# Fitting a Minibinder to the Bacterial UPF0237 Protein ENS81_09450

The site on the bacterial UPF0237 protein ENS81_09450 posed a problem of mixed chemistry. Its β-strands placed hydrophobic side chains beside hydroxyls and amides, so a binder had to cover nonpolar surface without leaving buried polar groups short of hydrogen bonds.

Target sequence: MPERVILTAVGQNRPGVLAEITAAIAKLQGNVLDISQKMMQNYFNLIMLVDISGAKADFARFKAKLEATGAKGGYAVSVQHEEVFHYMHRV

Starting binder sequence: SNLEAFLEFYEEHFPSHLDLVRRHFRKMVARAEADGVADSDERLIPHMARFIREFLAELERRHQ

Folding the sequences together gives this model.
């Protein structure tokens, strides 16, 4: 059944962060459904909607892997189930 | 400013929960001010990360 997560990230504004995050998602066979980012002078802010129904990891492992990617890259990543929000989209 | 852009970004993405977004944003700003952290200071990043975790956790709790 569909399992979707909201991935958020915040950190220093530098080249390559989005590529690092999306590469980590792809390795786990997550499917990115939507990306929104705000690039600021000193910071980036990213919100992603990701379908993990076909991923190689359950929610807990996906979350742990993506948060570890952030820690290694020097930015903070959070992963939460999307279904509890009904909020990602503008209405 | 960076803080204004941060607020607008979360308001745009959680339009059904503006009160909650704004409440957690105000908490974040108050903590940053108490720590002497300016708008362009990289020390704002841990505060932004805390906002994200606390806001999303509360959103989850309200859903249940």
């Amino acid at each position: 059944m569909p399992e979707r997560v909201i991935l958020t990230a915040v950190g220093q504004n530098r080249p390559g962060v989005l590529a690092e995050i999306t590469a980590a998602i792809a390795k786990l066979q997550g499917n990115v459904l939507d990306i929104s980012q705000k690039m600021m002078q000193n910071y980036f802010n990213l919100i992603m909607l990701v379908d993990i129904s076909g991923a190689k990891a359950d929610f807990a492992r996906f979350k742990a892997k993506l948060e570890a990617t952030g820690a290694k890259g020097g930015y903070a990543v959070s992963v939460q189930h999307e279904e509890v929000f009904h909020y990602m989209h503008r209405v | 400013s960076n803080l204004e852009a941060f607020l607008e970004f979360y308001e745009e993405h959680f339009p059904s929960h503006l009160d909650l977004v704004r409440r957690h944003f105000r908490k974040m700003v108050a903590r940053a001010e108490a720590d002497g952290v300016a708008d362009s200071d990289e020390r704002l990043i841990p505060h932004m990360a805390r906002f994200i975790r606390e806001f999303l956790a509360e959103l989850e709790r309200r859903h249940q």

The 64-residue binder met this surface through its N-terminal and C-terminal helices and nearby loops. Each candidate was compared with the baseline, the best design up to that point. All structures and binding outcomes here were computed rather than measured. Residues belong to the binder unless marked as the target's.

## 1. Phe14Pro/Ser40Leu

Relative to the baseline, Phe14Pro/Ser40Leu was predicted to bind far worse, and no reliable complex emerged. Both positions lay in loops, where Phe14 had rested against target Tyr87 and the Ser40 backbone had hydrogen-bonded to target Asn42. Lost aromatic packing or a distorted loop may have been responsible, but the substitutions were not separated.

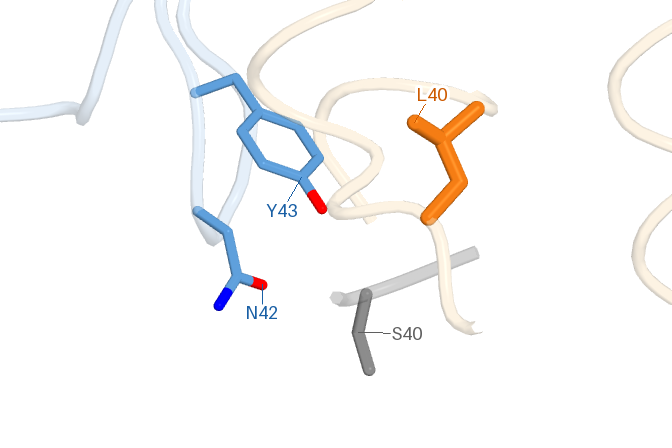
Ser40Leu overlaid on the earlier pose, with the old side chain gray, the new one orange, and target Asn42 and Tyr43 blue. In every panel, a dashed line is a polar contact in that particular model; the text goes by what most predictions agree on, which may be fewer bonds.

## 2. Asn2Glu

With Asn2Glu, modelled binding dropped sharply. Asn2, at the start of the N-terminal helix, had lain against target Met40 and Tyr43, whereas the variant could not be placed with confidence. A carboxylate may have been costly to desolvate beside these largely nonpolar side chains.

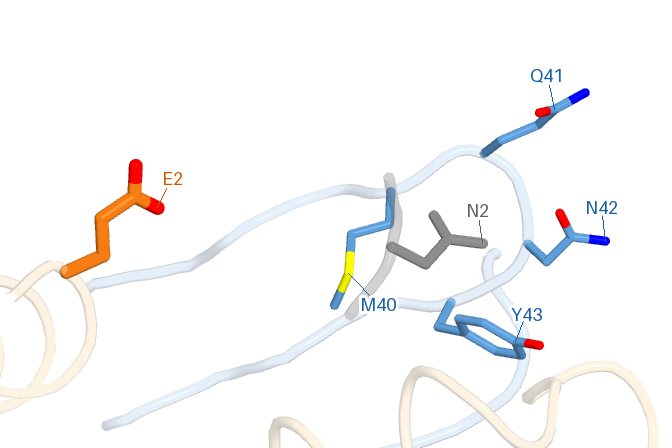
Asn2Glu overlaid on the earlier pose, near target Met40, Gln41, Asn42 and Tyr43.

## 3. Leu56Tyr

The Leu56Tyr variant was predicted to bind better and became the baseline. In the C-terminal helix, tyrosine preserved leucine's contacts with target Gln80 and Phe85 and added packing and a hydrogen bond to target Thr8. A ring tipped with a hydroxyl apparently suited this mixed surface, although the Ser40 backbone bond to target Asn42 was lost.

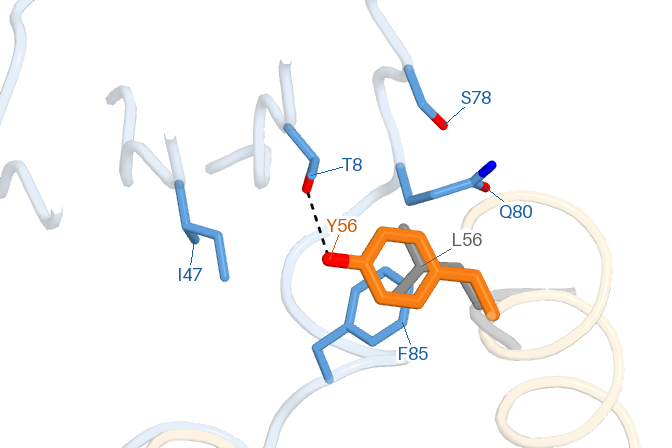
Leu56Tyr among target Thr8, Ser78, Gln80 and Phe85.

## 4. Tyr10Leu/Ile45Thr

Once Tyr10Leu/Ile45Thr was in the sequence, expected affinity was much lower, with no dependable binding geometry. Tyr10 had hydrogen-bonded to target Asn45, while Ile45, in the C-terminal helix, had covered target Gly11, Gln12 and Tyr43. Leucine lacked the hydroxyl and threonine offered less nonpolar surface, so either could have contributed.

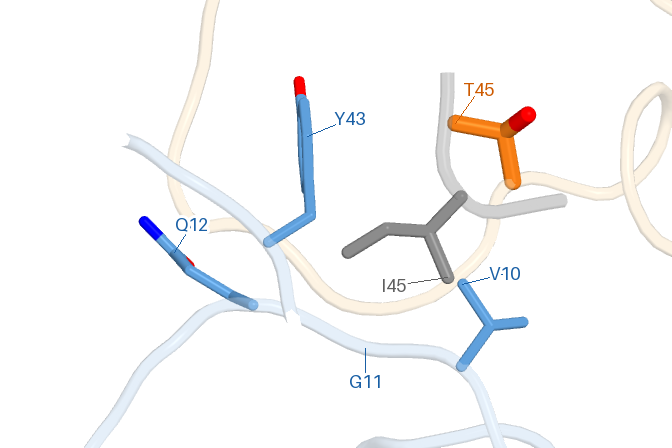
Ile45Thr overlaid on the earlier pose, beside target Val10, Gly11, Gln12 and Tyr43.

## 5. Asn2His

Against the target, Asn2His performed worse than the baseline in the predictions. In this baseline, Asn2 hydrogen-bonded to target Asn42 and the backbone of target Gln41, and touched target Tyr43. Histidine only leaned on target Met40 and Gln41, suggesting that its ring could not reproduce the amide's bonding geometry. Tyr10 and His63 also lost packing.

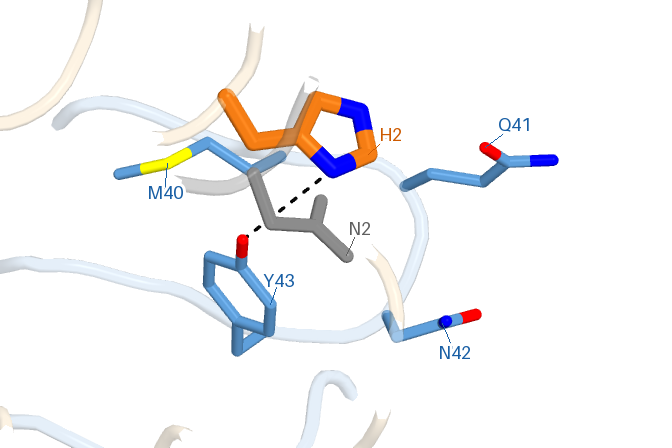
Asn2His beside target Met40, Gln41, Asn42 and Tyr43.

## 6. Tyr10Asn

Compared with the baseline, Tyr10Asn was expected to bind worse. From the N-terminal helix, asparagine still hydrogen-bonded to target Asn45 but no longer packed against it. The aromatic ring therefore seemed to supply something that the bond alone could not.

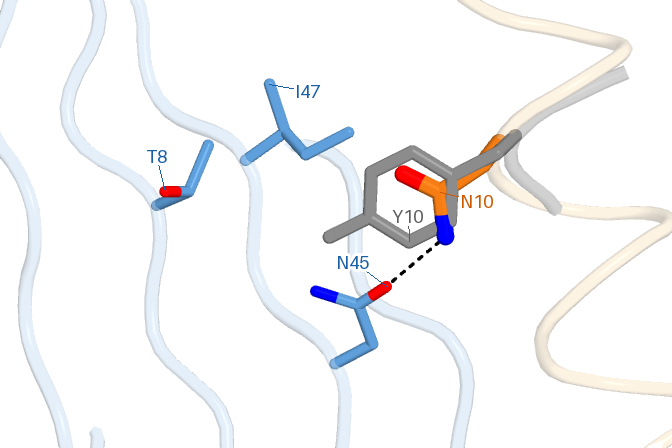
Tyr10Asn with target Thr8, Asn45 and Ile47.

## 7. Ala5Gly/Phe14Leu

When Ala5Gly/Phe14Leu was tried, computed binding fell. Ala5 had sat against target Met40, which glycine only grazed, and glycine may also have loosened the helix. Leu14 retained phenylalanine's contact with target Phe85 but not with target Met88. Elsewhere, Leu59 gained packing and Tyr10 lost some. Both smaller side chains plausibly left the target less well covered.

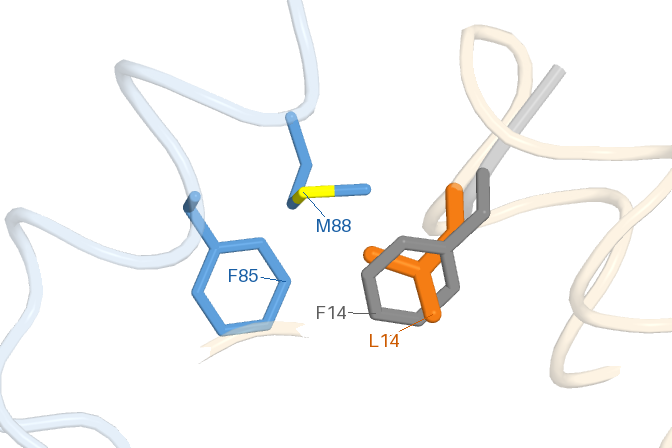
Phe14Leu near target Phe85 and Met88.

## 8. Glu60Ala

The Glu60Ala variant was set aside as a weaker predicted binder. Both side chains touched target Val84 from the C-terminal helix, and the Ser40 backbone even regained its bond to target Asn42. The contacts did not explain the decline.

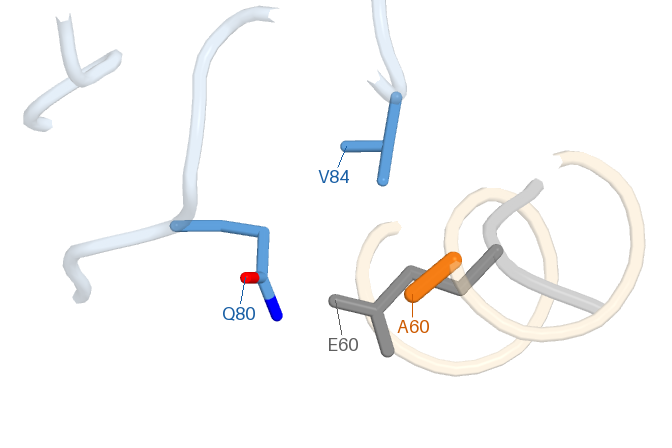
Glu60Ala near target Gln80 and Val84.

## 9. Asn2Ser/Phe9Ser

With Asn2Ser/Phe9Ser in place, predicted affinity was far lower, and the binder's position became uncertain. Phe9, in the N-terminal helix, had spread across target Ser36, Gln37, Lys38, Asn45 and Ile47. Serine was probably too small to cover that patch, though disruption of Asn2's hydrogen bonds may also have mattered.

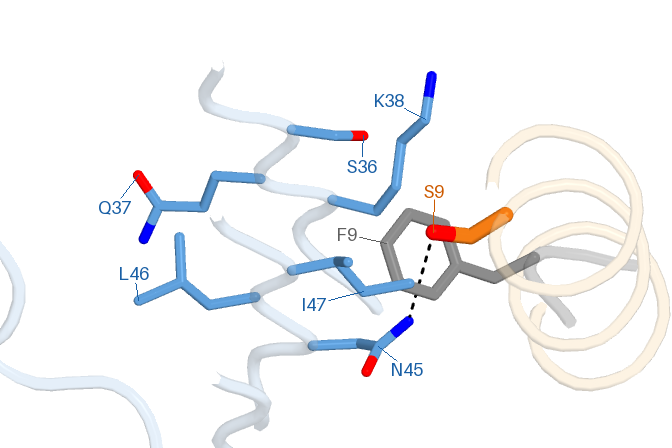
Phe9Ser with target Ser36, Gln37, Lys38, Asn45 and Ile47.

## 10. Ile52Leu

Ile52Leu fared worse than the baseline in modelled binding. Both isomers met target Thr8 and Val10 from the C-terminal helix. Meanwhile, Glu60 gained a hydrogen bond to target Gln80, and Asn2 lost contact with target Tyr43. Isoleucine's β-branched shape may have fitted the strand better, but the contacts left the cause unclear.

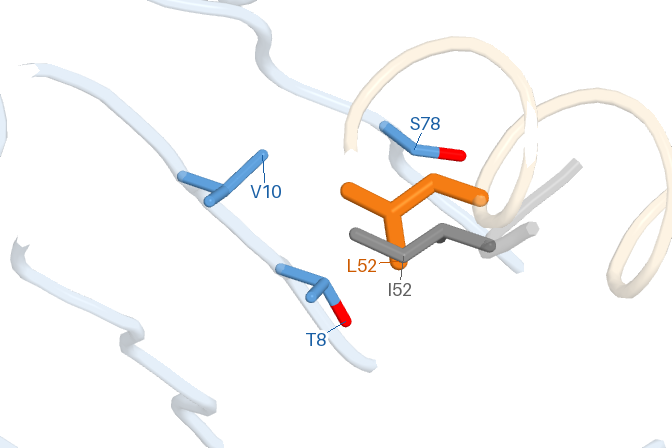
Ile52Leu beside target Thr8, Val10 and Ser78.

## 11. Phe9Val/Ile52Gln

Relative to the baseline, Phe9Val/Ile52Gln was predicted to bind much more weakly, and it gave no convincing complex. Valine lacked the breadth of the Phe9 ring, and glutamine put a polar amide where Ile52 had met target Thr8 and Val10. Packing from both helices may have suffered together.

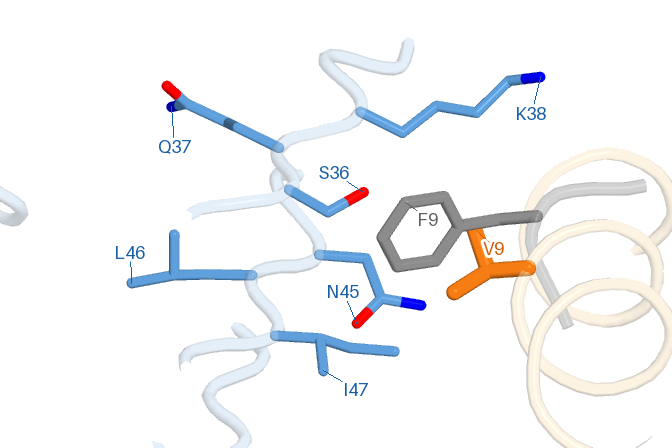
Phe9Val with target Ser36, Gln37, Lys38, Asn45 and Ile47.

## 12. Ser16Asp/Glu42Pro

With Ser16Asp/Glu42Pro, computed binding held about steady, and the baseline was retained. Loop residue Ser16 had only brushed target Val91, and aspartate found no lasting partner. Glu42, early in the C-terminal helix, had rested on target Gln12, while proline merely skimmed target Gln12 and Tyr43. Both positions appeared peripheral.

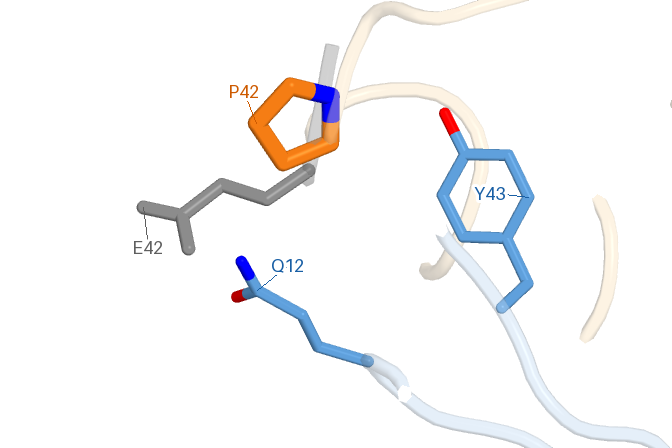
Glu42Pro near target Gln12 and Tyr43.

## 13. His13Asn/Glu42Pro

The His13Asn/Glu42Pro variant brought no clear predicted gain or loss and was not adopted. In the N-terminal helix, asparagine gave up histidine's packing against target Ser36 but kept the hydrogen bond to it, along with the contact with target Ile47. The amide seemed an adequate replacement, and Pro42 again made only glancing contact.

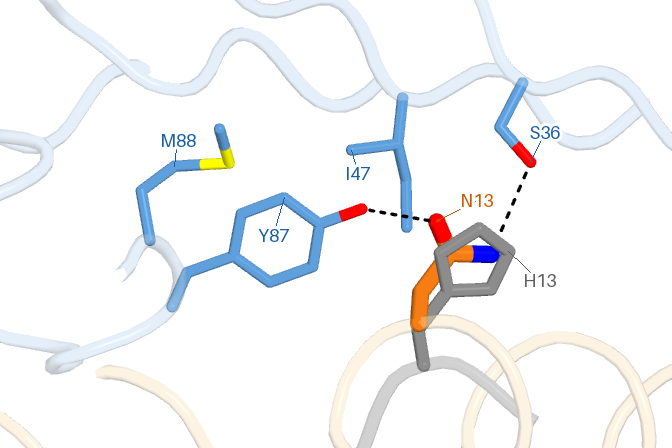
His13Asn among target Ser36, Ile47, Tyr87 and Met88.

## 14. Phe6Val/Glu60Arg

Once Phe6Val/Glu60Arg was introduced, expected affinity was higher, and both substitutions joined the baseline. Position 6, in the N-terminal helix, shifted its contact from target Asn45 to target Met40. Position 60 exchanged packing against target Val84 for a hydrogen bond to target Gln80, plausibly through arginine's long reach and donor groups. Asn2 also moved from target Tyr43 to target Met40, and the Ser40 backbone bond returned. Neither substitution could be credited alone.

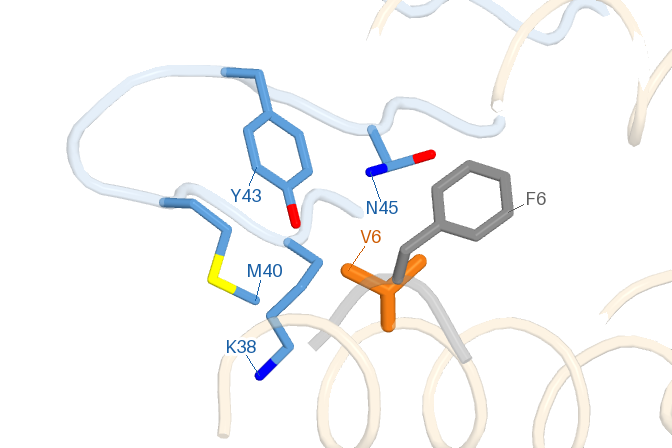
Phe6Val among target Lys38, Met40, Tyr43 and Asn45.

## 15. Ala49Leu/Tyr56Glu

Ala49Leu/Tyr56Glu performed far worse than the baseline in the predictions, leaving no trustworthy bound arrangement. Tyr56 had hydrogen-bonded to target Thr8 and also lain against target Ser78, Gln80 and Phe85. Ala49, in the same helix, had scarcely reached target Val10 and Ala76. Replacing the ring with a charge was a likely cost, although leucine might also have crowded the strands.

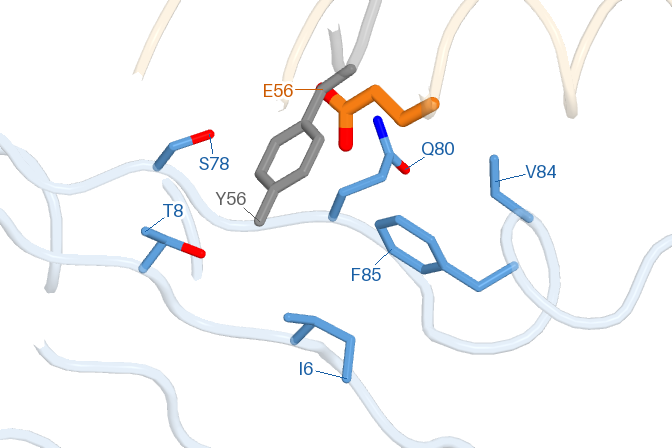
Tyr56Glu with target Thr8, Ser78, Gln80 and Phe85.

## 16. Ser40Asp/His63Tyr

Compared with the baseline, Ser40Asp/His63Tyr was predicted to bind better, and both substitutions were kept. Asp40 preserved the backbone bond to target Asn42. Near the C-terminus, His63 had only grazed target Val84, whereas tyrosine settled against target Tyr87. This aromatic contact offered a plausible explanation, though a contribution from aspartate could not be excluded.

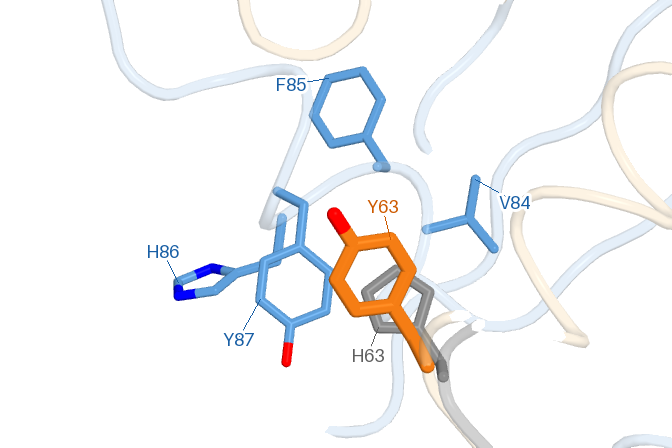
His63Tyr near target Val84, Phe85, His86 and Tyr87.

## The Resulting Design and the Target's Preferences

The best design was candidate 16, carrying Phe6Val/Ser40Asp/Leu56Tyr/Glu60Arg/His63Tyr. It was predicted to bind far better than the starting sequence, with a confidently modelled interface.

Final binder sequence: SNLEAVLEFYEEHFPSHLDLVRRHFRKMVARAEADGVADDDERLIPHMARFIREFYAELRRRYQ

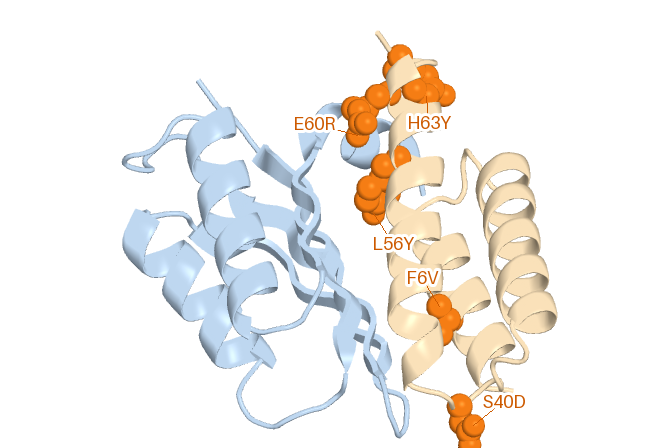
The whole final complex, with the target pale blue, the binder pale orange and side chains that differ from the start as orange spheres.

The predictions favored broad coverage of the target's strands, with aromatic rings at binder positions 9 and 10 and isoleucines at 45 and 52, although positions 9 and 45 were only changed alongside others. Tyrosines at 10 and 56 suited the mixed chemistry, combining packing with hydrogen bonds to target Asn45 and Thr8, respectively.

Around this core, they favored asparagine at 2, phenylalanine at 14, and the pairs Val6 with Arg60 and Asp40 with Tyr63. Positions 13, 16 and 42 tolerated the replacements tried. The predictions argued against glutamate or histidine at 2, leucine at 52 and alanine at 60, and most broadly against combinations that traded the core's large side chains for smaller or more polar ones.